# Editing a minibinder against an AraC/XylS-type helix-turn-helix protein

The target was an HTH araC/xylS-type domain-containing protein from Bacilli.

Target sequence: MLNKMNEVMHYIENHLIDNLDLDKKVPQITGESLSQFKKIFLFISNITLLEYIRKRRLTLAAYDLRERRMKVIDVAIKYRYSSPDSFTKAFYNFHQVTPSMVYEQNIQIKSFAPIFFKQQ

Starting minibinder: MKLTKEQRKEIVKREVRLFGKAVRASGGNKAFDFDKEKADFVASLKSQGYFFSKKEYKSLFRDFLLELLNNPDELEQ

The two are predicted to dock like this:
Amino acid sequence: MLNKMNEVMHYIENHLIDNLDLDKKVPQITGESLSQFKKIFLFISNITLLEYIRKRRLTLAAYDLRERRMKVIDVAIKYRYSSPDSFTKAFYNFHQVTPSMVYEQNIQIKSFAPIFFKQQ
Amino acid sequence: MKLTKEQRKEIVKREVRLFGKAVRASGGNKAFDFDKEKADFVASLKSQGYFFSKKEYKSLFRDFLLELLNNPDELEQ
């Protein structure tokens, strides 16, 4: 019923902190290349697949800091940032607060919801 | 011209069926090319007398893609 595009979206959501093997998984699920899928995704969602994944990861990172009480350095490693500084910069650009502020102060964060497609 | 919700569904359904026929006629070897398929979709609608704005063609093509990706193998019979 739902369907090959949403299967890709579920795979991405369930593997956000893993090495996403999209070059293999997208053709496996949809029969289409990752390149064509990216064009379809951008056309339908108005956001690139890469930026979507980045926003999802930064959303989950904020929950790990606030709710799971994970230290900033451990969250940066979990989400595969090369350094705490690069994580902090990306996080601030998205949330408009630093990871340390979220960890220490339990402040409001941005939430970018998972995308799933419905035919109406 | 403005389409009803039912007219939109029928247009999209017909285009999916036509795409499926093209795939079968190619022996299953028709590769998907997003830019070409978008152009072919618009041309197909124009040939049927549907002349819409770019916004309306985009909206219809979006529905076509969702239907195609969601139900690629539903036409077994």
């Amino acid at each position: 019923m739902l369907n090959k595009m949403n299967e890709v979206m579920h795979y991405i959501e369930n593997h956000l902190i893993d090495n996403l093997d999209l070059d293999k998984k997208v053709p496996q699920i949809t029969g289409e290349s990752l390149s064509q899928f990216k064009k379809i995704f951008l056309f339908i969602s108005n956001i690139t697949l890469l930026e979507y994944i980045r926003k999802r990861r930064l959303t989950l990172a904020a929950y790990d800091l606030r709710e799971r009480r994970m230290k900033v350095i451990d969250v940066a490693i979990k989400y595969r940032y090369s350094s705490p500084d690069s994580f902090t910069k990306a996080f601030y650009n998205f949330h408009q607060v630093t990871p340390s502020m979220v960890y220490e102060q339990n402040i409001q964060i941005k939430s970018f919801a998972p995308i799933f497609f419905k035919q109406q | 011209m403005k389409l009803t919700k039912e007219q939109r569904k029928e247009i999209v359904k017909r285009e999916v069926r036509l795409f499926g026929k093209a795939v079968r006629a190619s022996g299953g070897n028709k590769a998907f090319d997003f830019d070409k398929e978008k152009a072919d979709f618009v041309a197909s609608l124009k040939s049927q007398g549907y002349f819409f704005s770019k916004k309306e063609y985009k909206s219809l093509f979006r529905d076509f893609l969702l239907e195609l990706l969601n139900n690629p193998d539903e036409l077994e019979q």

All structures and changes in binding described here were computed from modelled interfaces, and none was measured.

## The binder's third helix and the loop at position 32

The first variant, K38W with E67Y, came out ahead in the prediction and became the baseline. In the binder's second helix, Lys38 had grazed the target's Phe43, while Trp38 made no stable contact. In the third helix, Tyr67 packed against the target's Gln119, where Glu67 had lacked a partner. Nearby, the binder's Asn70 and Asn71 also engaged Gln119, and Pro72 met the target's Asn3. This wider hold on the target's two ends may explain the gain, though neither edit was isolated.

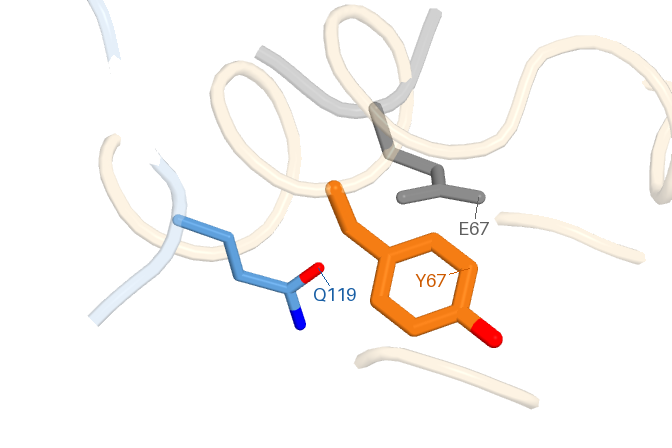
E67Y beside the target's Gln119, with the old side chain gray, the new one orange and target residues blue. Each close-up shows one of several predicted models, with close polar atoms joined by dashes; the description keeps to bonds found in a majority of the models.

R62D with P72T was predicted to be severely damaging, leaving no reliable pose. Arg62, in the third helix, had lain against the target's Phe43, and Pro72, in the following loop, against Asn3. A short, negative aspartate is a poor substitute for a long arginine beside an aromatic ring, but losing the rigid proline may also have mattered.

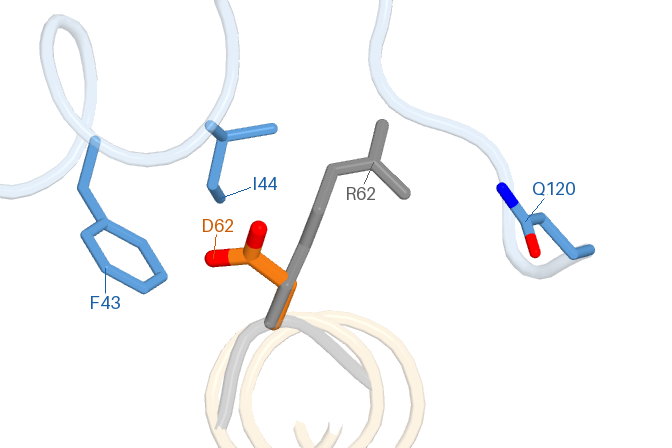
R62D overlaid on the earlier pose, near the target's Phe43, Ile44 and Gln120.

The third-helix pair F61I and L68P ranked far lower and could not be placed with confidence. Phe61 had packed on the target's Phe43, and Leu68 on its Leu2. Isoleucine removed an aromatic partner, while proline, lacking a backbone NH, could have disrupted the helix itself.

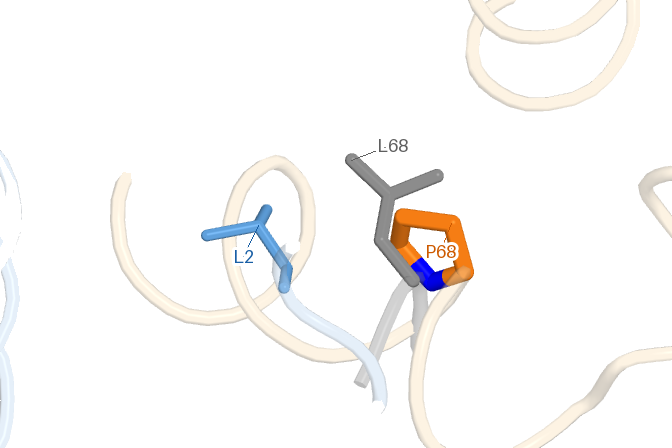
L68P overlaid on the earlier pose, beside the target's Leu2.

F32V with R62A came out far behind in the prediction. The binder's loop residue Phe32 had packed against the target's Leu2, Glu32 and Ile40. Valine kept the packing and backbone hydrogen bond with Glu32 but no longer reached Leu2 or Ile40, and Ala62 still touched Phe43. Lost nonpolar coverage was a plausible cost, although the two edits could not be separated.

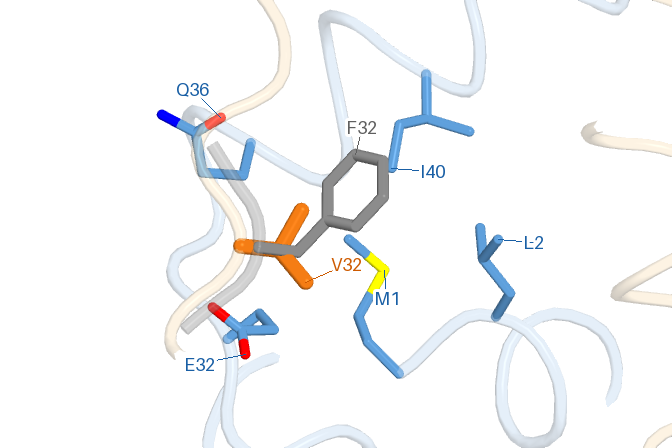
F32V among the target's Met1, Leu2, Glu32, Gln36 and Ile40.

## Around the target's Phe43 and the flanking surface

Together, K30R, F34D and F61I were computed to be highly unfavorable, with no dependable pose. The loop residue Lys30 had only brushed the target's Glu32. Phe34, in the second helix, had packed against Lys39, Ile40 and Phe43 while its backbone hydrogen-bonded to Gln36. Putting a charge on that largely nonpolar patch was probably costly, and Phe43 lost the ring of the binder's Phe61 as well.

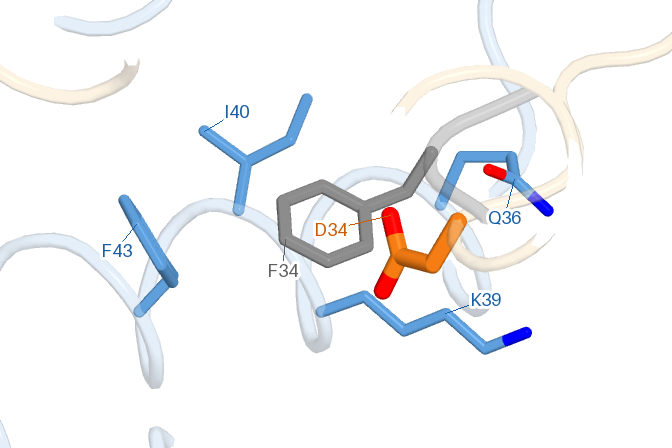
F34D overlaid on the earlier pose, facing the target's Gln36, Lys39, Ile40 and Phe43.

A variant carrying D35W and L65W ranked far lower, and its binding mode was uncertain. Asp35, in the second helix, had formed a salt bridge with the target's Lys39, and Leu65, in the third, had rested on Phe43 and Ile44. One tryptophan removed the charge pairing, and the other may have crowded the center of the interface.

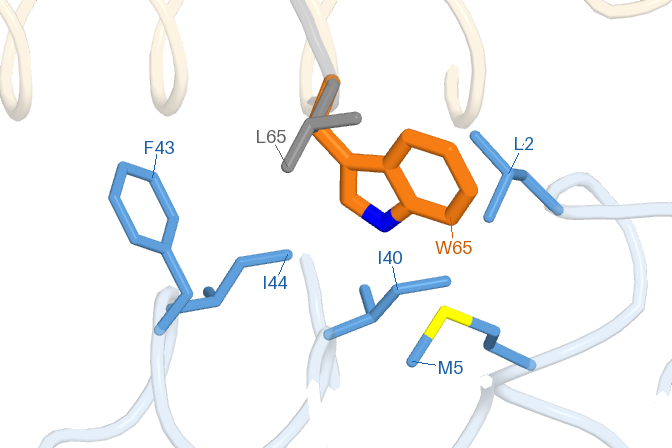
L65W overlaid on the earlier pose, among the target's Leu2, Met5, Ile40, Phe43 and Ile44.

A31K with K54E was predicted to be tolerated, with no real gain, so the baseline stayed. Like the alanine before it, the loop residue Lys31 only skimmed the target's Glu32, and the opposite charges formed no salt bridge. Position 54, in the third helix, had no lasting target contact with either charge.

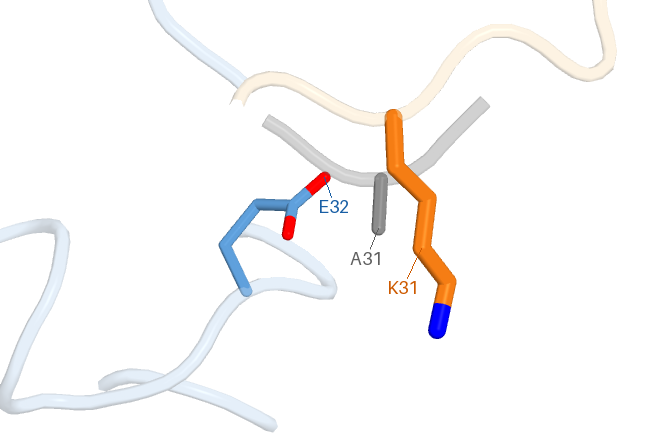
A31K next to the target's Glu32.

Y67T alone was computed to be strongly unfavorable and gave no trustworthy pose. It removed the ring that had packed on the target's Gln119. Since the starting design had docked with a non-contacting glutamate here, that loss may not have been the whole cause. Threonine branches close to the backbone and may also have suited the third helix poorly.

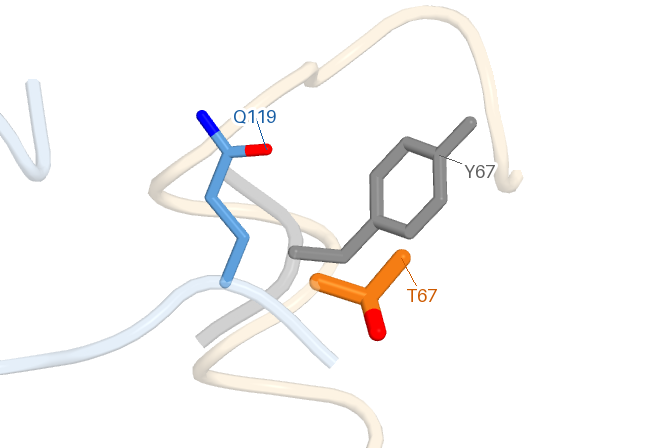
Y67T beside the target's Gln119.

The prediction put F32N with L66F far behind, without a settled pose. Asparagine placed a small polar group where the binder's Phe32 had covered the target's Leu2 and Ile40. In the third helix, phenylalanine added bulk where Leu66 had fitted against Ile44. Either could have upset the packing.

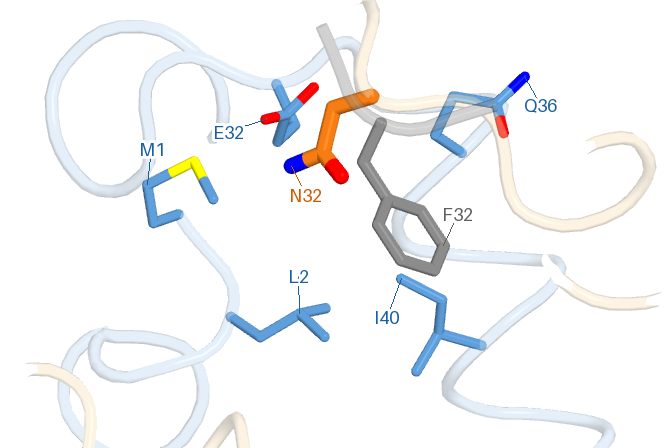
F32N overlaid on the earlier pose, near the target's Met1, Leu2, Glu32, Gln36 and Ile40.

K30D ranked about level with the baseline and was not kept. The binder's faint contact with the target's Glu32 disappeared, and the aspartate found no other partner. Reversing the charge at no apparent cost suggested that this loop side chain contributed little.

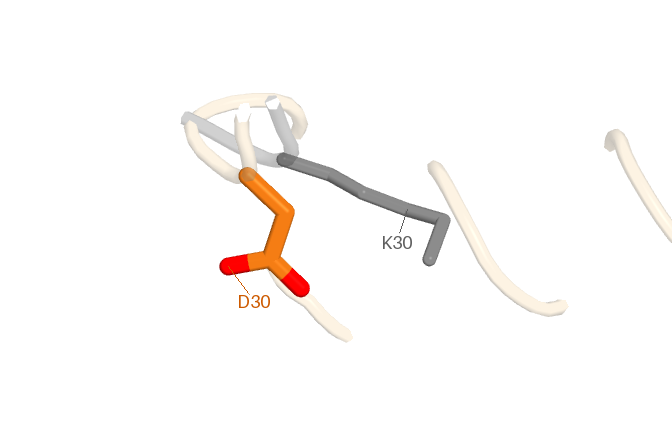
K30D, with no target residue close enough to be drawn.

## The target's Leu2, Met5 and Phe117

The combination of A31S, D33L and L68N was computed to be neutral and was not carried forward. In the loop, Ser31 still just reached the target's Glu32, while Leu33 packed on Gln36, which Asp33 had only grazed. In the third helix, Asn68 kept leucine's contact with the target's Leu2, and Leu65 joined it there. The extra packing brought no net benefit, and position 68 appeared able to take a polar residue.

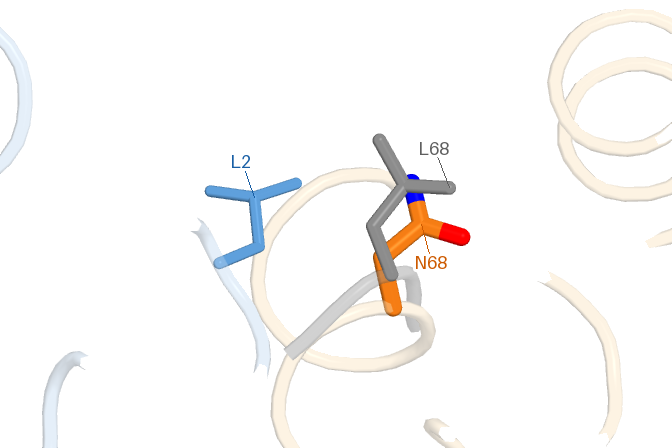
L68N beside the target's Leu2.

L69I was predicted to be highly advantageous and became the baseline. Late in the third helix, isoleucine packed on the target's Leu2, Met5 and Phe117, just as leucine had, and the binder's Leu66 gained a contact with Phe117. The helix may have settled better against this nonpolar patch, but the contacts did not fully explain so large a gain.

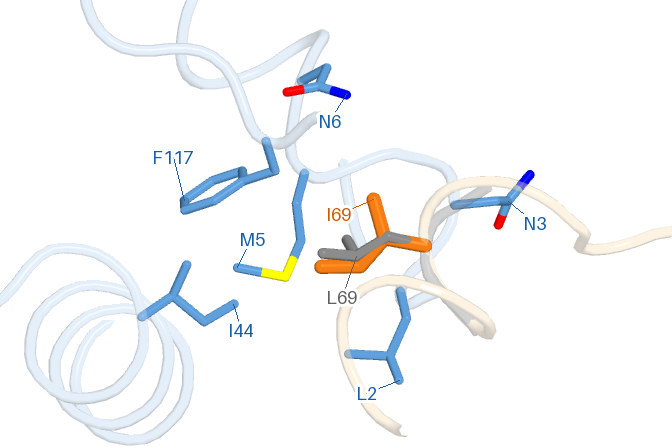
L69I among the target's Leu2, Asn3, Met5, Asn6, Ile44 and Phe117.

## The target's Phe43 and Ile44

G20R, S44D and F61W together ranked higher, and all were carried forward. Positions 20 and 44, in the binder's first and second helices, had no stable target contact before or after. Trp61 took over the packing on the target's Phe43, while Leu65 lost touch with Ile44. The broader ring may have covered Phe43 better, or replacing a flexible glycine may have steadied the first helix; the variant could not tell these apart.

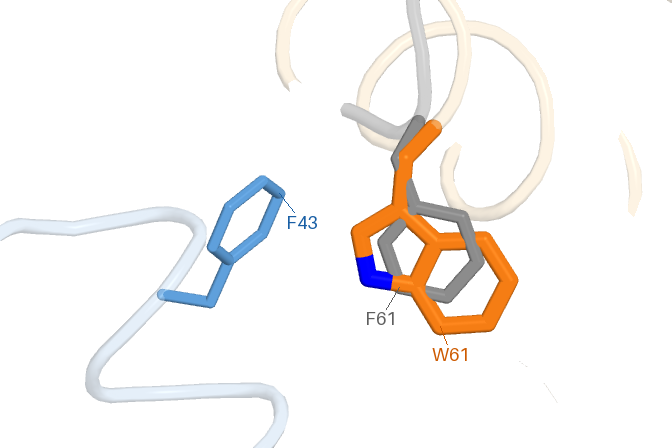
F61W against the target's Phe43.

On its own, R62F came out far behind in the prediction, with no convincing pose. In this baseline, Arg62 both packed on the target's Phe43 and hydrogen-bonded to the backbone of Ile44. Phenylalanine offered nonpolar surface but no side-chain donor. Aspartate and alanine, tried earlier in combinations, lacked one too, so arginine's pairing of reach and hydrogen bonding probably mattered.

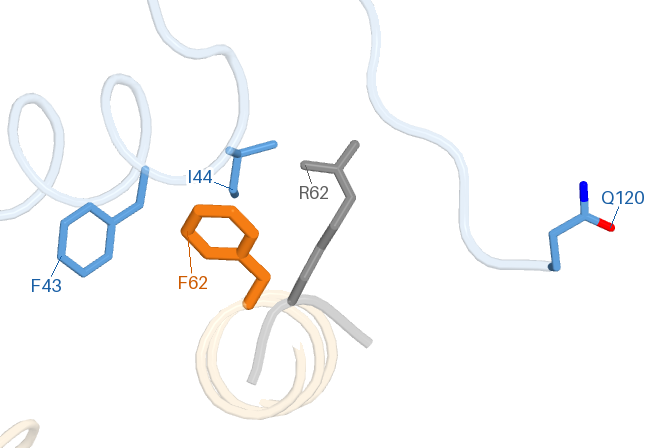
R62F near the target's Phe43, Ile44 and Gln120.

The triple edit F34L, L65N and L66R was predicted to be very damaging, and no clear pose emerged. Leucine shrank the binder's cover over the target's Lys39, Ile40 and Phe43. Asn65 put a polar group where leucine had met Phe43, and Arg66 put a charge where leucine had met Ile44 and Phe117. Much of the hydrophobic core was probably weakened at once.

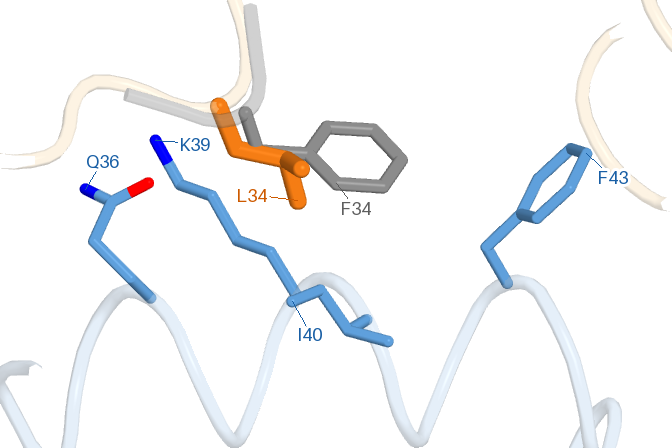
F34L overlaid on the earlier pose, facing the target's Gln36, Lys39, Ile40 and Phe43.

## The end of the third helix and the binder's tail

E76G made essentially no difference to the prediction and was not adopted. In the binder's tail, Glu76 had only brushed the target's Met1, and glycine lay similarly lightly against Met1 and Asn3. The side chain seemed dispensable.

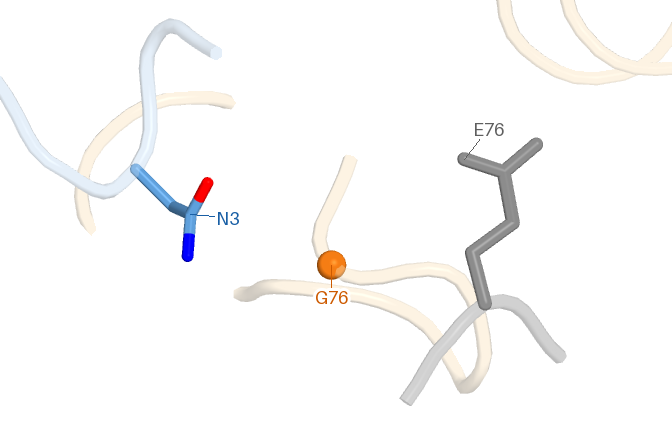
E76G near the target's Asn3, with the old binder overlaid on the new pose.

F34W, I69V and N70K together ranked far lower and yielded no reliable placement. Tryptophan may have been too large for the site Phe34 filled against the target's Lys39, Ile40 and Phe43. Valine trimmed the side chain facing Leu2, Met5 and Phe117. Lysine replaced Asn70, which had hydrogen-bonded to the target's Phe117 backbone and packed on Gln119. No single edit could be blamed.

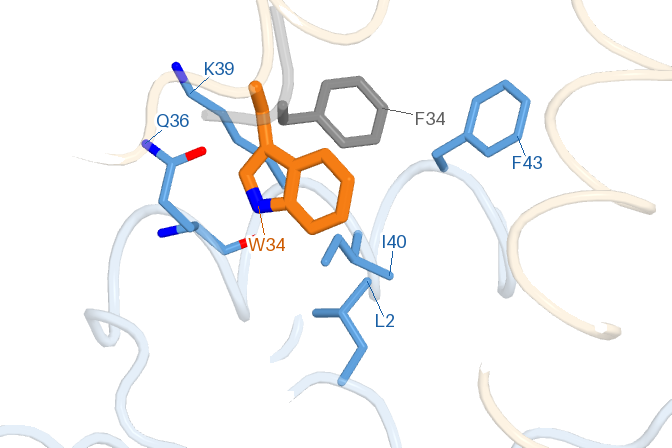
F34W overlaid on the earlier pose, among the target's Leu2, Gln36, Lys39, Ile40 and Phe43.

D33E with L65N and I69K was computed to be deeply unfavorable, again without a well-defined pose. Asp33 had scarcely met the target's Gln36, and glutamate was a conservative replacement. The likelier causes were polar Asn65 facing Phe43 and charged Lys69 facing Leu2, Met5 and Phe117, since burying such groups without partners is costly.

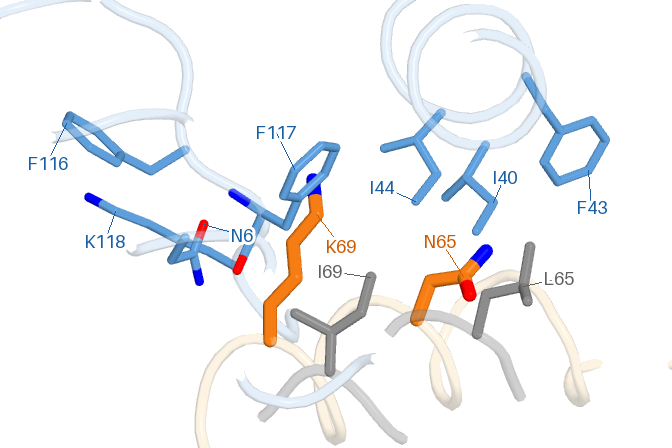
I69K and L65N overlaid on the earlier pose, with target residues including Ile40, Phe43, Ile44 and Phe117.

I69A was predicted to be tolerated, ranking about the same, and Ile69 was retained. Alanine still touched the target's Phe117 but gave up Leu2 and Met5. The binder's Leu65 regained Ile44, while Pro72 lost Asn3. Repacking may have offset the missing bulk. Side-chain size alone therefore could not explain isoleucine's earlier advantage over leucine, and it seemed an unlikely reason for the outcome of the Val69 variant.

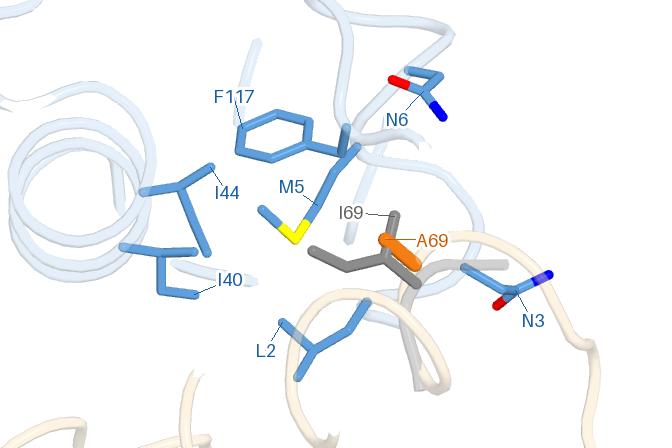
I69A among the target's Leu2, Asn3, Met5, Asn6, Ile40, Ile44 and Phe117.

## The whole interface

The best design carried G20R, K38W, S44D, F61W, E67Y and L69I. It came out far ahead of the start in the prediction, with a confidently modelled interface.

Final minibinder: MKLTKEQRKEIVKREVRLFRKAVRASGGNKAFDFDKEWADFVADLKSQGYFFSKKEYKSLWRDFLLYLINNPDELEQ

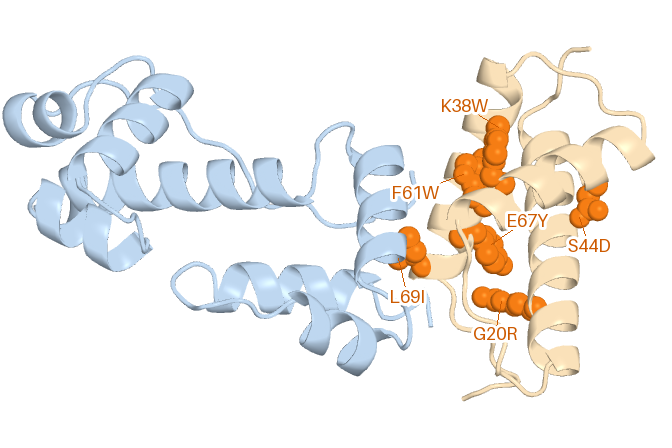
The final complex, with the target pale blue, the binder pale orange and side chains that differ from the start shown as orange spheres.

The predictions favored a binder that covered the target's Ile40, Phe43 and Ile44 with nonpolar side chains and extended to Leu2, Met5 and Phe117. The preferred residues were phenylalanine at binder positions 32 and 34, an aromatic ring at 61, and leucine at 65 and 66, although most evidence for these came from combined edits. Position 69 favored isoleucine over leucine and also accepted alanine.

Around that core, the favored design kept Asp35 paired with the target's Lys39, Arg62 reaching the Ile44 backbone, and Asn70 and Asn71 hydrogen-bonded to the target's tail. Tyrosine was strongly preferred to threonine at 67, even though its Gln119 contact was not evident in the final model. Binder positions 30, 31, 33, 54, 68 and 76 accepted substitutions with little predicted effect.

The predictions argued against replacing Arg62, and against variants that put polar or charged groups on the nonpolar patch, proline in the third helix, or bulkier rings at 34, 65 or 66.